# Fitting a Minibinder to a DUF4248 Surface

How can a binder cover exposed aromatic and aliphatic side chains while satisfying the charges and backbone groups beside them? This site on a bacterial DUF4248 domain-containing protein poses that problem to a 76-residue minibinder, which meets it with helices 1 and 3. All structures and binding effects described here are computed predictions, not laboratory measurements.

Target sequence: MEDEPVFRIRTYRKKELAHLYCPDITERCAIRTLTHWIKLNKELYAALLHTGYTPRARTFVPKQVSIIVRYLDEP

Starting binder: QSPEDEEWGRQLLGWFYRLVDRIRRIDPEAGREVKRRGEALLIATGYSLPALFYVVRQARLALKAAERAARRAAAQ

This is the structural model for those sequences.
């Protein structure tokens, strides 16, 4: 039996992932919101920093996306 | 204070209530609880941006949990 993928672990630009998490607000606000959610969750933020992430990053690689999904659930 | 921050707050607040409404359609009790707890925190913090981020995140997670439970029940 095959699940139909709604969300895939892959490389995302930050604006792409932000829109998926925050579809009901503007892109600018979505990026601000996702960035803030990441920084507010100390375990998530620490795990991302361990991979080389910085708040200025424009792209999340698959490992980083998987970490984000672990703490924030799928979009 | 900034116009951008005020607009950001308005968007988050509107989104919070839309999420609450979506939860209520699936699980009315869960929706009422998310609304009650979220509003209490917002009032206590003067609708600060950090509180708005928090209540929207919690509402989103609650909606996803309600949606997963409903999909699982329908698939059984």
């Amino acid at each position: 039996m095959e699940d139909e993928p709604v969300f895939r672990i892959r490389t995302y630009r930050k604006k792409e992932l932000a829109h998926l998490y925050c579809p009901d607000i503007t892109e600018r606000c979505a990026i601000r919101t996702l960035t803030h959610w990441i920084k507010l969750n100390k375990e998530l933020y620490a795990a991302l920093l361990h991979t080389g992430y910085t708040p200025r990053a424009r792209t999340f690689v698959p490992k980083q996306v998987s970490i984000i999904v672990r703490y924030l659930d799928e979009p | 204070q900034s116009p951008e921050d005020e607009e950001w707050g308005r968007q988050l607040l509107g989104w919070f209530y839309r999420l609450v409404d979506r939860i209520r359609r699936i699980d009315p009790e869960a929706g009422r609880e998310v609304k009650r707890r979220g509003e209490a925190l917002l009032i206590a913090t003067g609708y600060s941006l950090p509180a708005l981020f928090y209540v929207v995140r919690q509402a989103r997670l609650a909606l996803k949990a309600a949606e997963r439970a409903a999909r699982r029940a329908a698939a059984q």

Each candidate is made from, and compared with, the current lead, initially the starting binder. Mutations are always in the binder.

## The charged edges and the center

Judge the candidate with glutamate 4 to histidine and arginine 68 to asparagine: does predicted binding drop? No, it holds about steady, and the current lead stays. His4 trades a salt bridge to target Arg28 for a hydrogen bond and also reaches target Arg32, while Asn68 loses the bridge to target Asp73. Neither bridge seems essential.

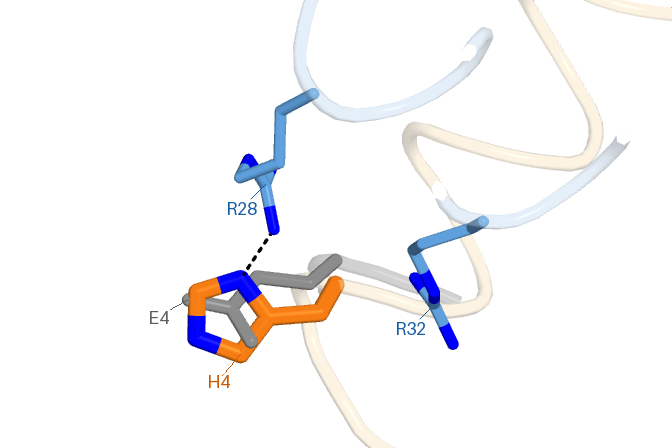
Glutamate 4 to histidine near target Arg28 and Arg32, with the old side chain gray, the new one orange and target residues blue. The close-ups each come from a single predicted structure, whose polar contacts are dashed; the text goes by what most predictions agree on, which may be fewer bonds.

Is the arginine 57 to leucine candidate a stronger binder? Yes, it is predicted to be far stronger, and it becomes the current lead. Leu57 still rests against target Trp37 and Leu72, giving up a hydrogen bond to the target's Tyr71 backbone. This greasy patch probably prefers a hydrocarbon to a partly buried charge.

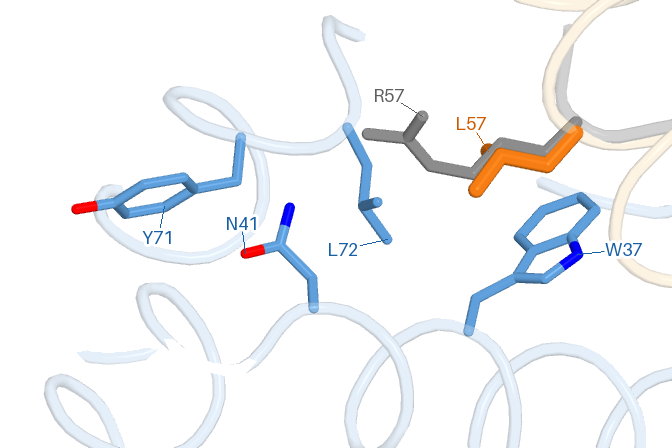
Arginine 57 to leucine, with target Trp37, Tyr71 and Leu72.

## Helix 1 and the neighboring target loop

True or false: leucine 12 to valine with arginine 18 to tyrosine would favor binding. False; the pair is predicted to disfavor it heavily. In the current lead, Leu12 grazes target Ile25 and Thr33, and Arg18 forms a salt bridge with target Asp24. The candidate cannot be placed reliably, so its contacts offer no explanation.

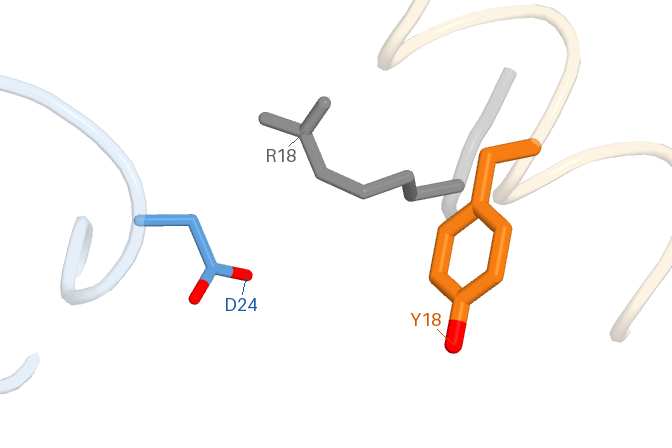
Arginine 18 to tyrosine, with target Asp24.

What does glutamine 11 to leucine do to predicted affinity? It reduces it sharply. Gln11 lies against target Ile25, Thr26 and Cys29, hydrogen bonding to the threonine's side chain and backbone. Leucine cannot form those bonds and only brushes the cysteine, suggesting a poor match in both chemistry and shape.

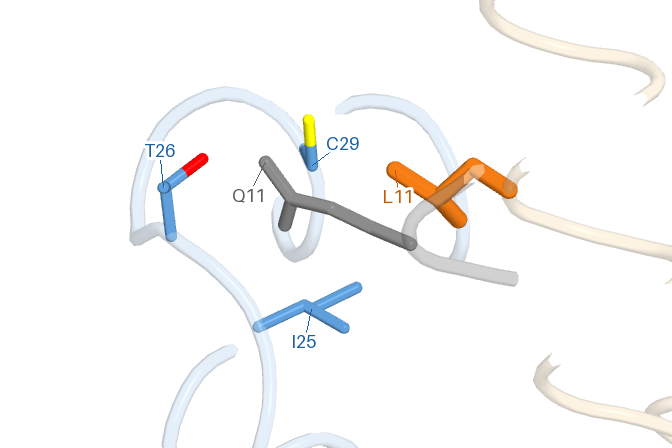
Glutamine 11 to leucine, with target Ile25, Thr26 and Cys29.

## The aromatic patch and its borders

Does arginine 60 to asparagine improve predicted binding? No, it is a large regression. Arg60 stretches across target Tyr21 and Trp37 to hydrogen bond with the target backbone at Leu72 and Glu74. Asparagine seems too short, skimming the rings and making neither bond.

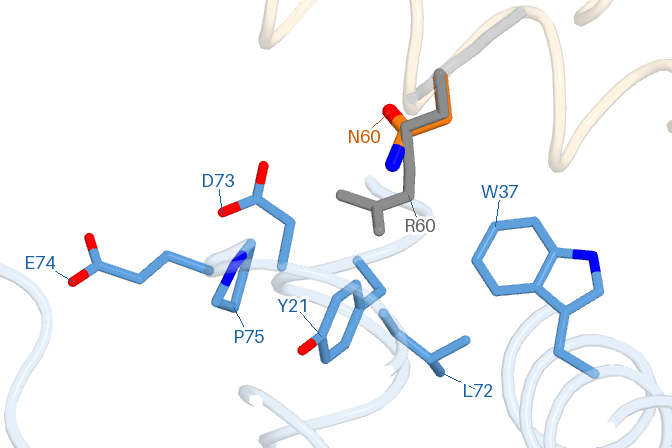
Arginine 60 to asparagine, with target Tyr21, Trp37, Leu72 and Glu74.

Judge tryptophan 8 to tyrosine with valine 56 to phenylalanine: does modelled binding drop? Yes, steeply. Tyr8 keeps target Cys29, Arg32 and Thr33 but loses His36, while Phe56 spreads beyond target Trp37 to Cys22 and Thr33. Binder Gln11 loses its hydrogen bonds, hinting at a shifted fit that either mutation could cause.

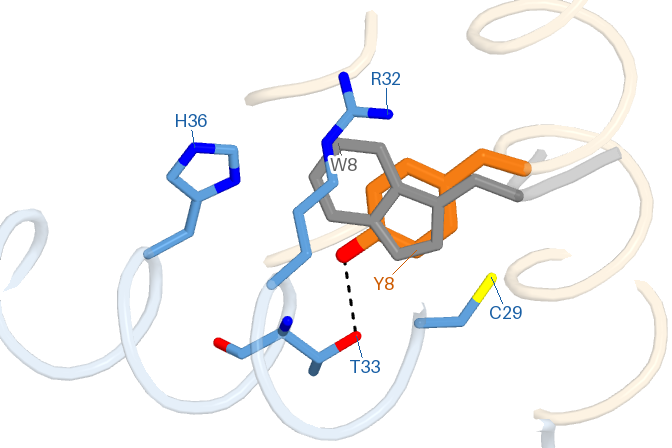
Tryptophan 8 to tyrosine, with target Cys29, Arg32, Thr33 and His36.

Is the arginine 18 to serine candidate a stronger binder? No, it is predicted to be much weaker. Serine scarcely reaches target Asp24, losing arginine's salt bridge and its hydrogen bond to that residue's backbone. A long, positive side chain appears to suit this acidic spot.

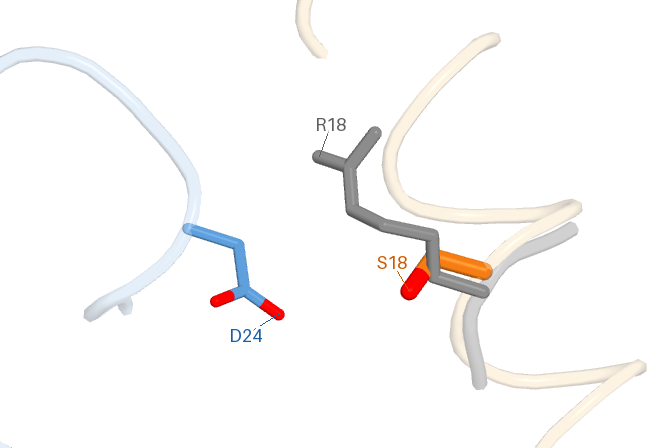
Arginine 18 to serine, with target Asp24.

True or false: arginine 60 to leucine would favor binding. False; it is expected to disfavor it strongly. Leu60 retains target Trp37 but loses Tyr21 and the bonds to the target backbone. Hydrophobic contact alone seems insufficient here.

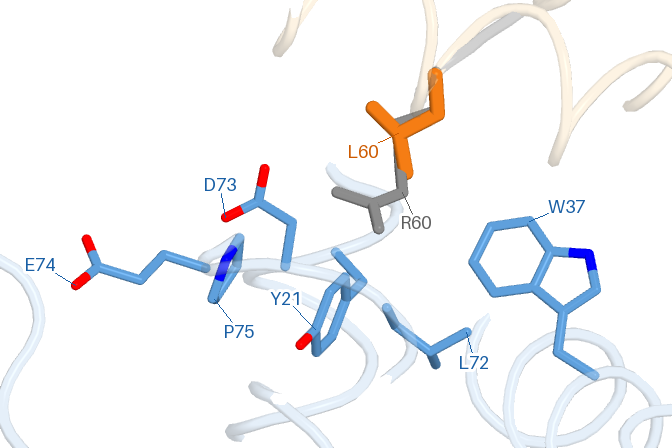
Arginine 60 to leucine, with target Tyr21, Trp37, Leu72 and Glu74.

What does valine 56 to tyrosine do to computed affinity? It reduces it greatly. Val56 sits against target Trp37, where a bulky phenol may not fit. That remains a guess, since no dependable bound arrangement emerges for this candidate.

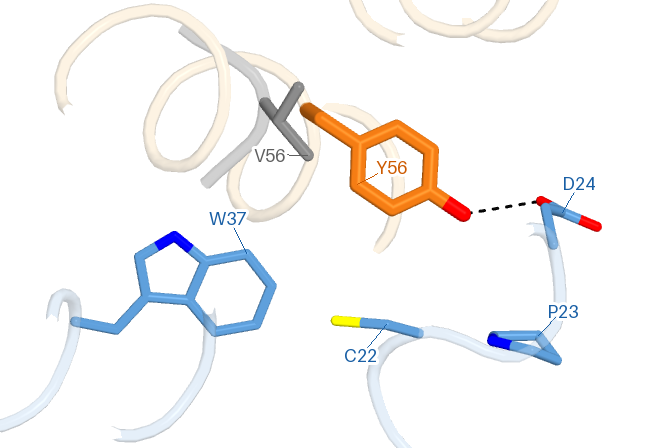
Valine 56 to tyrosine, with target Cys22, Pro23, Asp24 and Trp37.

Does tryptophan 15 to methionine represent an improvement? Yes, predicted binding improves, and this becomes the current lead. Met15 keeps target Cys22 and Ile25 while releasing Asp24 and Trp37, and binder Leu12 settles against target Thr33. A slimmer, flexible side chain may let the helix seat better.

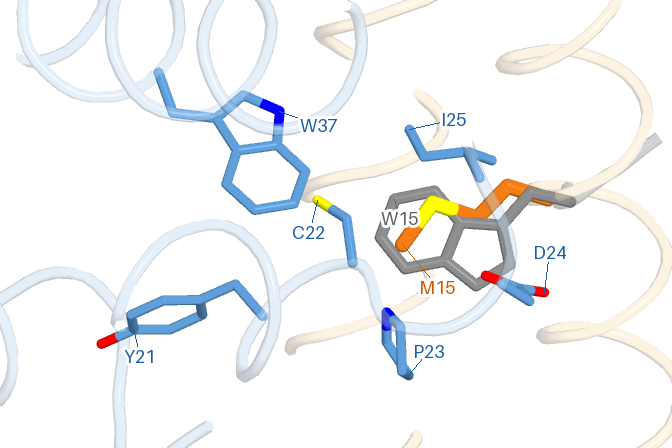
Tryptophan 15 to methionine, with target Cys22, Asp24, Ile25 and Trp37.

Judge aspartate 5 to isoleucine with arginine 60 to leucine: does predicted binding drop? Yes, it drops. Ile5 loses the salt bridge to target Arg32, and Leu60 touches target Tyr21 and Trp37 without bonding to the backbone. Leucine's earlier result makes it a suspect, though isoleucine's share is unknown.

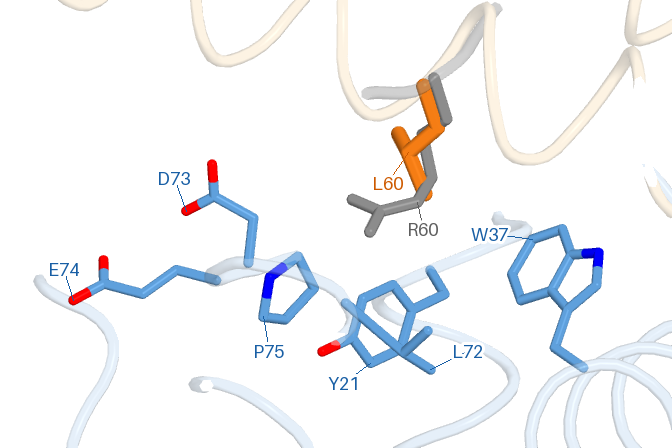
Arginine 60 to leucine, with target Tyr21, Trp37, Leu72 and Glu74.

Is the arginine 60 to histidine candidate a stronger binder? No, it is predicted to bind about as well, and is not carried forward. His60 preserves arginine's contacts, including the bonds to the target backbone at Leu72 and Glu74, and adds target Pro75. A hydrogen-bonding ring can apparently stand in for arginine.

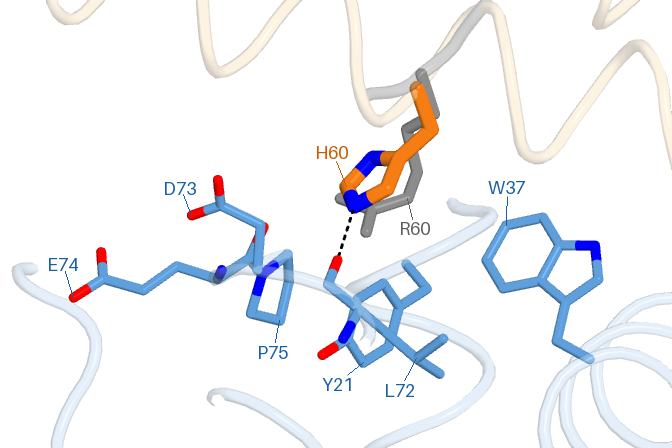
Arginine 60 to histidine, with target Tyr21, Trp37, Leu72, Glu74 and Pro75.

## The target's loop and C-terminal end

True or false: glutamine 11 to isoleucine would favor binding. False; modelled binding is far weaker. Ile11 holds only target Ile25, losing Cys29 and the hydrogen bonds to Thr26. Like leucine, this branched hydrocarbon seems unable to follow glutamine's path along the loop.

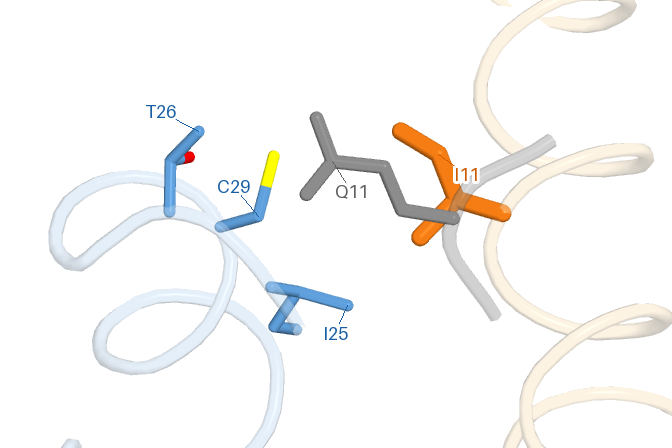
Glutamine 11 to isoleucine, with target Ile25, Thr26 and Cys29.

What does leucine 61 to glutamate do to predicted affinity? It cuts it severely. Leu61 leans on target Leu72, whereas glutamate finds no lasting partner, and binder Phe53 and Tyr54 lose target Leu40. A carboxylate probably fits poorly beside this nonpolar surface.

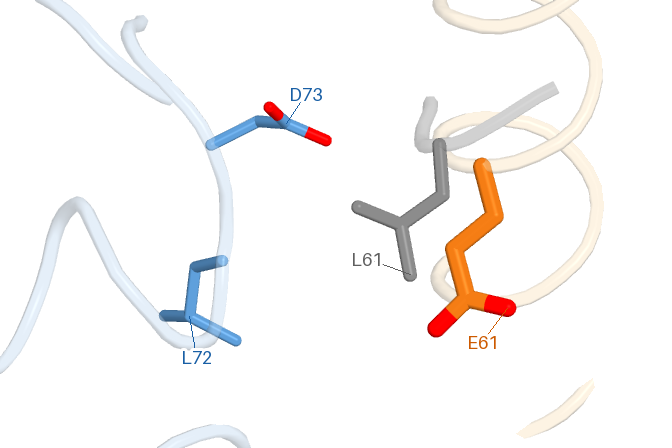
Leucine 61 to glutamate, with target Leu72 and Asp73.

Does glutamine 11 to methionine with lysine 64 to arginine improve predicted binding? No, it is a major regression. Met11 covers the same residues as glutamine without hydrogen bonding, while Arg64, like lysine, engages target Asp73 through Pro75. Binder Phe53 also loses side-chain contact with target Trp37 and Leu40. The blame cannot be assigned to either mutation alone.

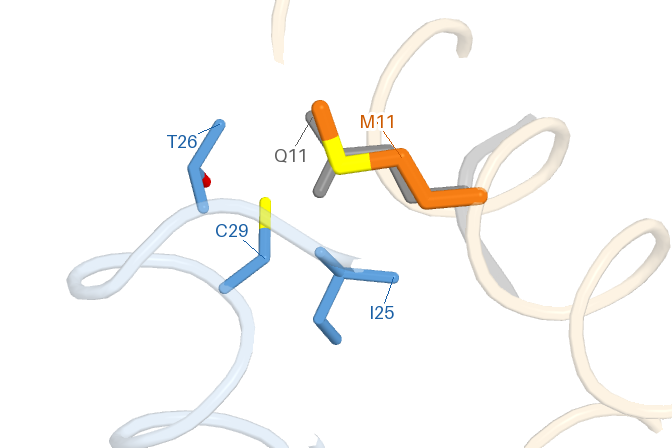
Glutamine 11 to methionine, with target Ile25, Thr26 and Cys29.

Judge methionine 15 to leucine with arginine 60 to tryptophan: does computed binding drop? No, it stays roughly level, and the current lead remains. Leu15 keeps target Cys22 and Ile25. Trp60 covers target Tyr21, Trp37 and Pro75, retaining the backbone bond to Leu72 but not Glu74. Both may be adequate substitutes, or their effects may cancel.

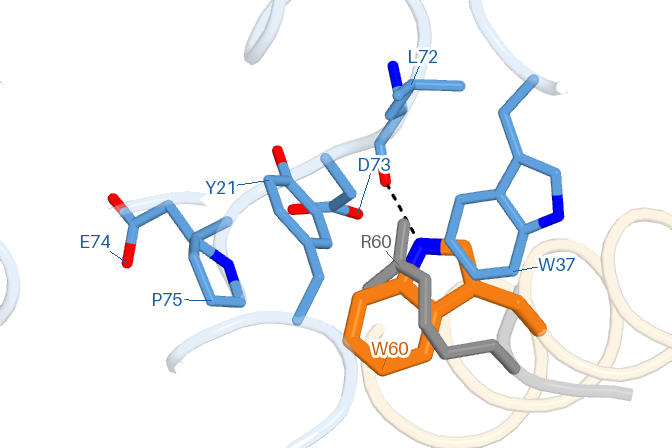
Arginine 60 to tryptophan, with target Tyr21, Trp37, Leu72 and Pro75.

Does phenylalanine 53 to valine with arginine 60 to tryptophan make a stronger binder? Yes, it is predicted to be stronger, and both mutations enter the current lead. Val53 gives up side-chain contact with target Trp37 and Leu40, but still touches target His36 and bonds to Trp37 through its own backbone. Trp60 again adds target Pro75 and keeps the Leu72 bond. Less bulk at one position may accommodate more at the other, but neither mutation is tested alone.

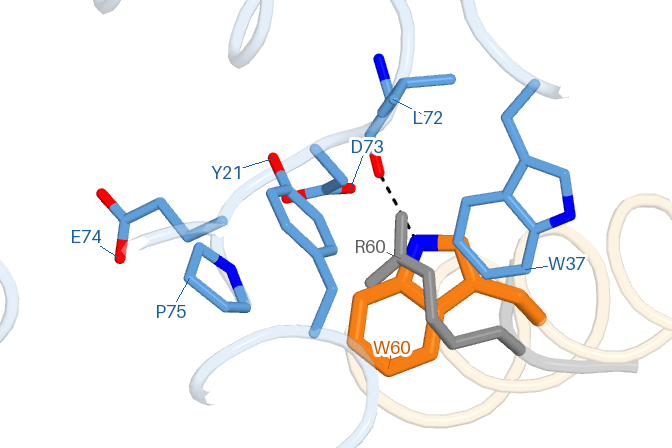
Arginine 60 to tryptophan, with target Tyr21, Trp37, Leu72 and Pro75.

True or false: aspartate 5 to leucine with glutamine 11 to methionine would favor binding. False; predicted binding is essentially unaffected, and the pair is not kept. Leu5 only grazes target Arg32, losing the salt bridge, while Met11 still covers target Ile25, Thr26 and Cys29. Glutamine's hydrogen bonds thus seem dispensable in this setting, although the contacts do not settle why the two methionine 11 candidates differ.

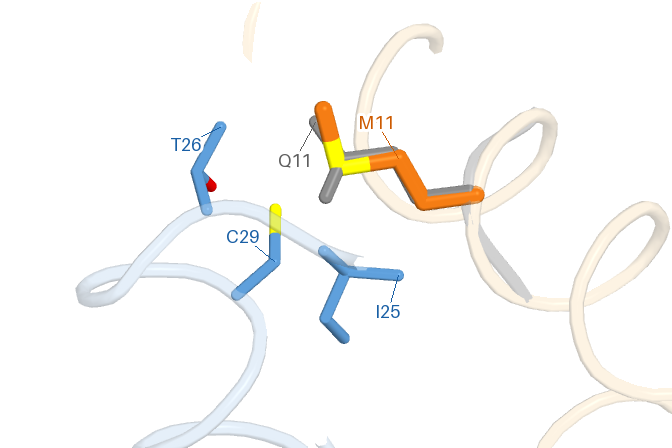
Glutamine 11 to methionine, with target Ile25, Thr26 and Cys29.

## The whole interface

The best design overall carries tryptophan 15 to methionine, phenylalanine 53 to valine, arginine 57 to leucine and arginine 60 to tryptophan. It is predicted to bind far better than the starting binder, with a confidently modelled interface.

Final binder: QSPEDEEWGRQLLGMFYRLVDRIRRIDPEAGREVKRRGEALLIATGYSLPALVYVVLQAWLALKAAERAARRAAAQ

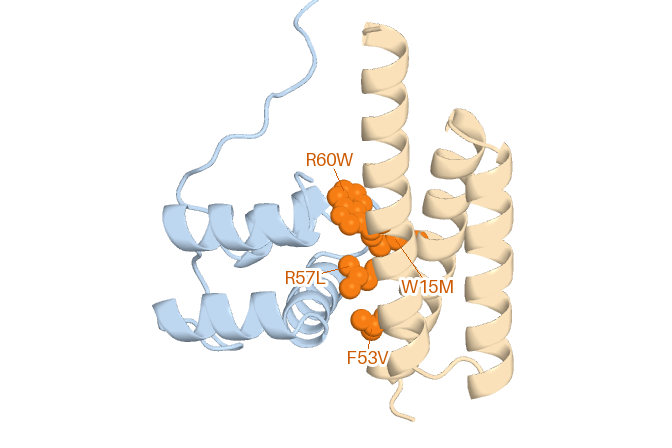
The final complex, with the target pale blue, the binder pale orange and side chains that differ from the start as orange spheres.

On binder helix 3, the predictions favor a nonpolar center: compact Val56 against target Trp37, Leu57 against target Trp37 and Leu40, and Leu61 against target Leu72. Binder position 60 does best when it both covers the target's aromatic rings and hydrogen bonds to its Leu72 backbone, as arginine, histidine and tryptophan do. The best combination pairs Trp60 with Val53.

On helix 1, they favor methionine over tryptophan at position 15, arginine at 18 facing target Asp24, and an unbranched side chain at 11, most dependably glutamine. Binder Trp8 stays against target Cys29 through His36, while the outlying salt bridges from positions 4, 5 and 68 appear more negotiable.

The predictions argue against charge at binder positions 57 and 61, large rings at 56, leucine or isoleucine at 11, and side chains at 18 or 60 that cannot reach and bond to their polar partners.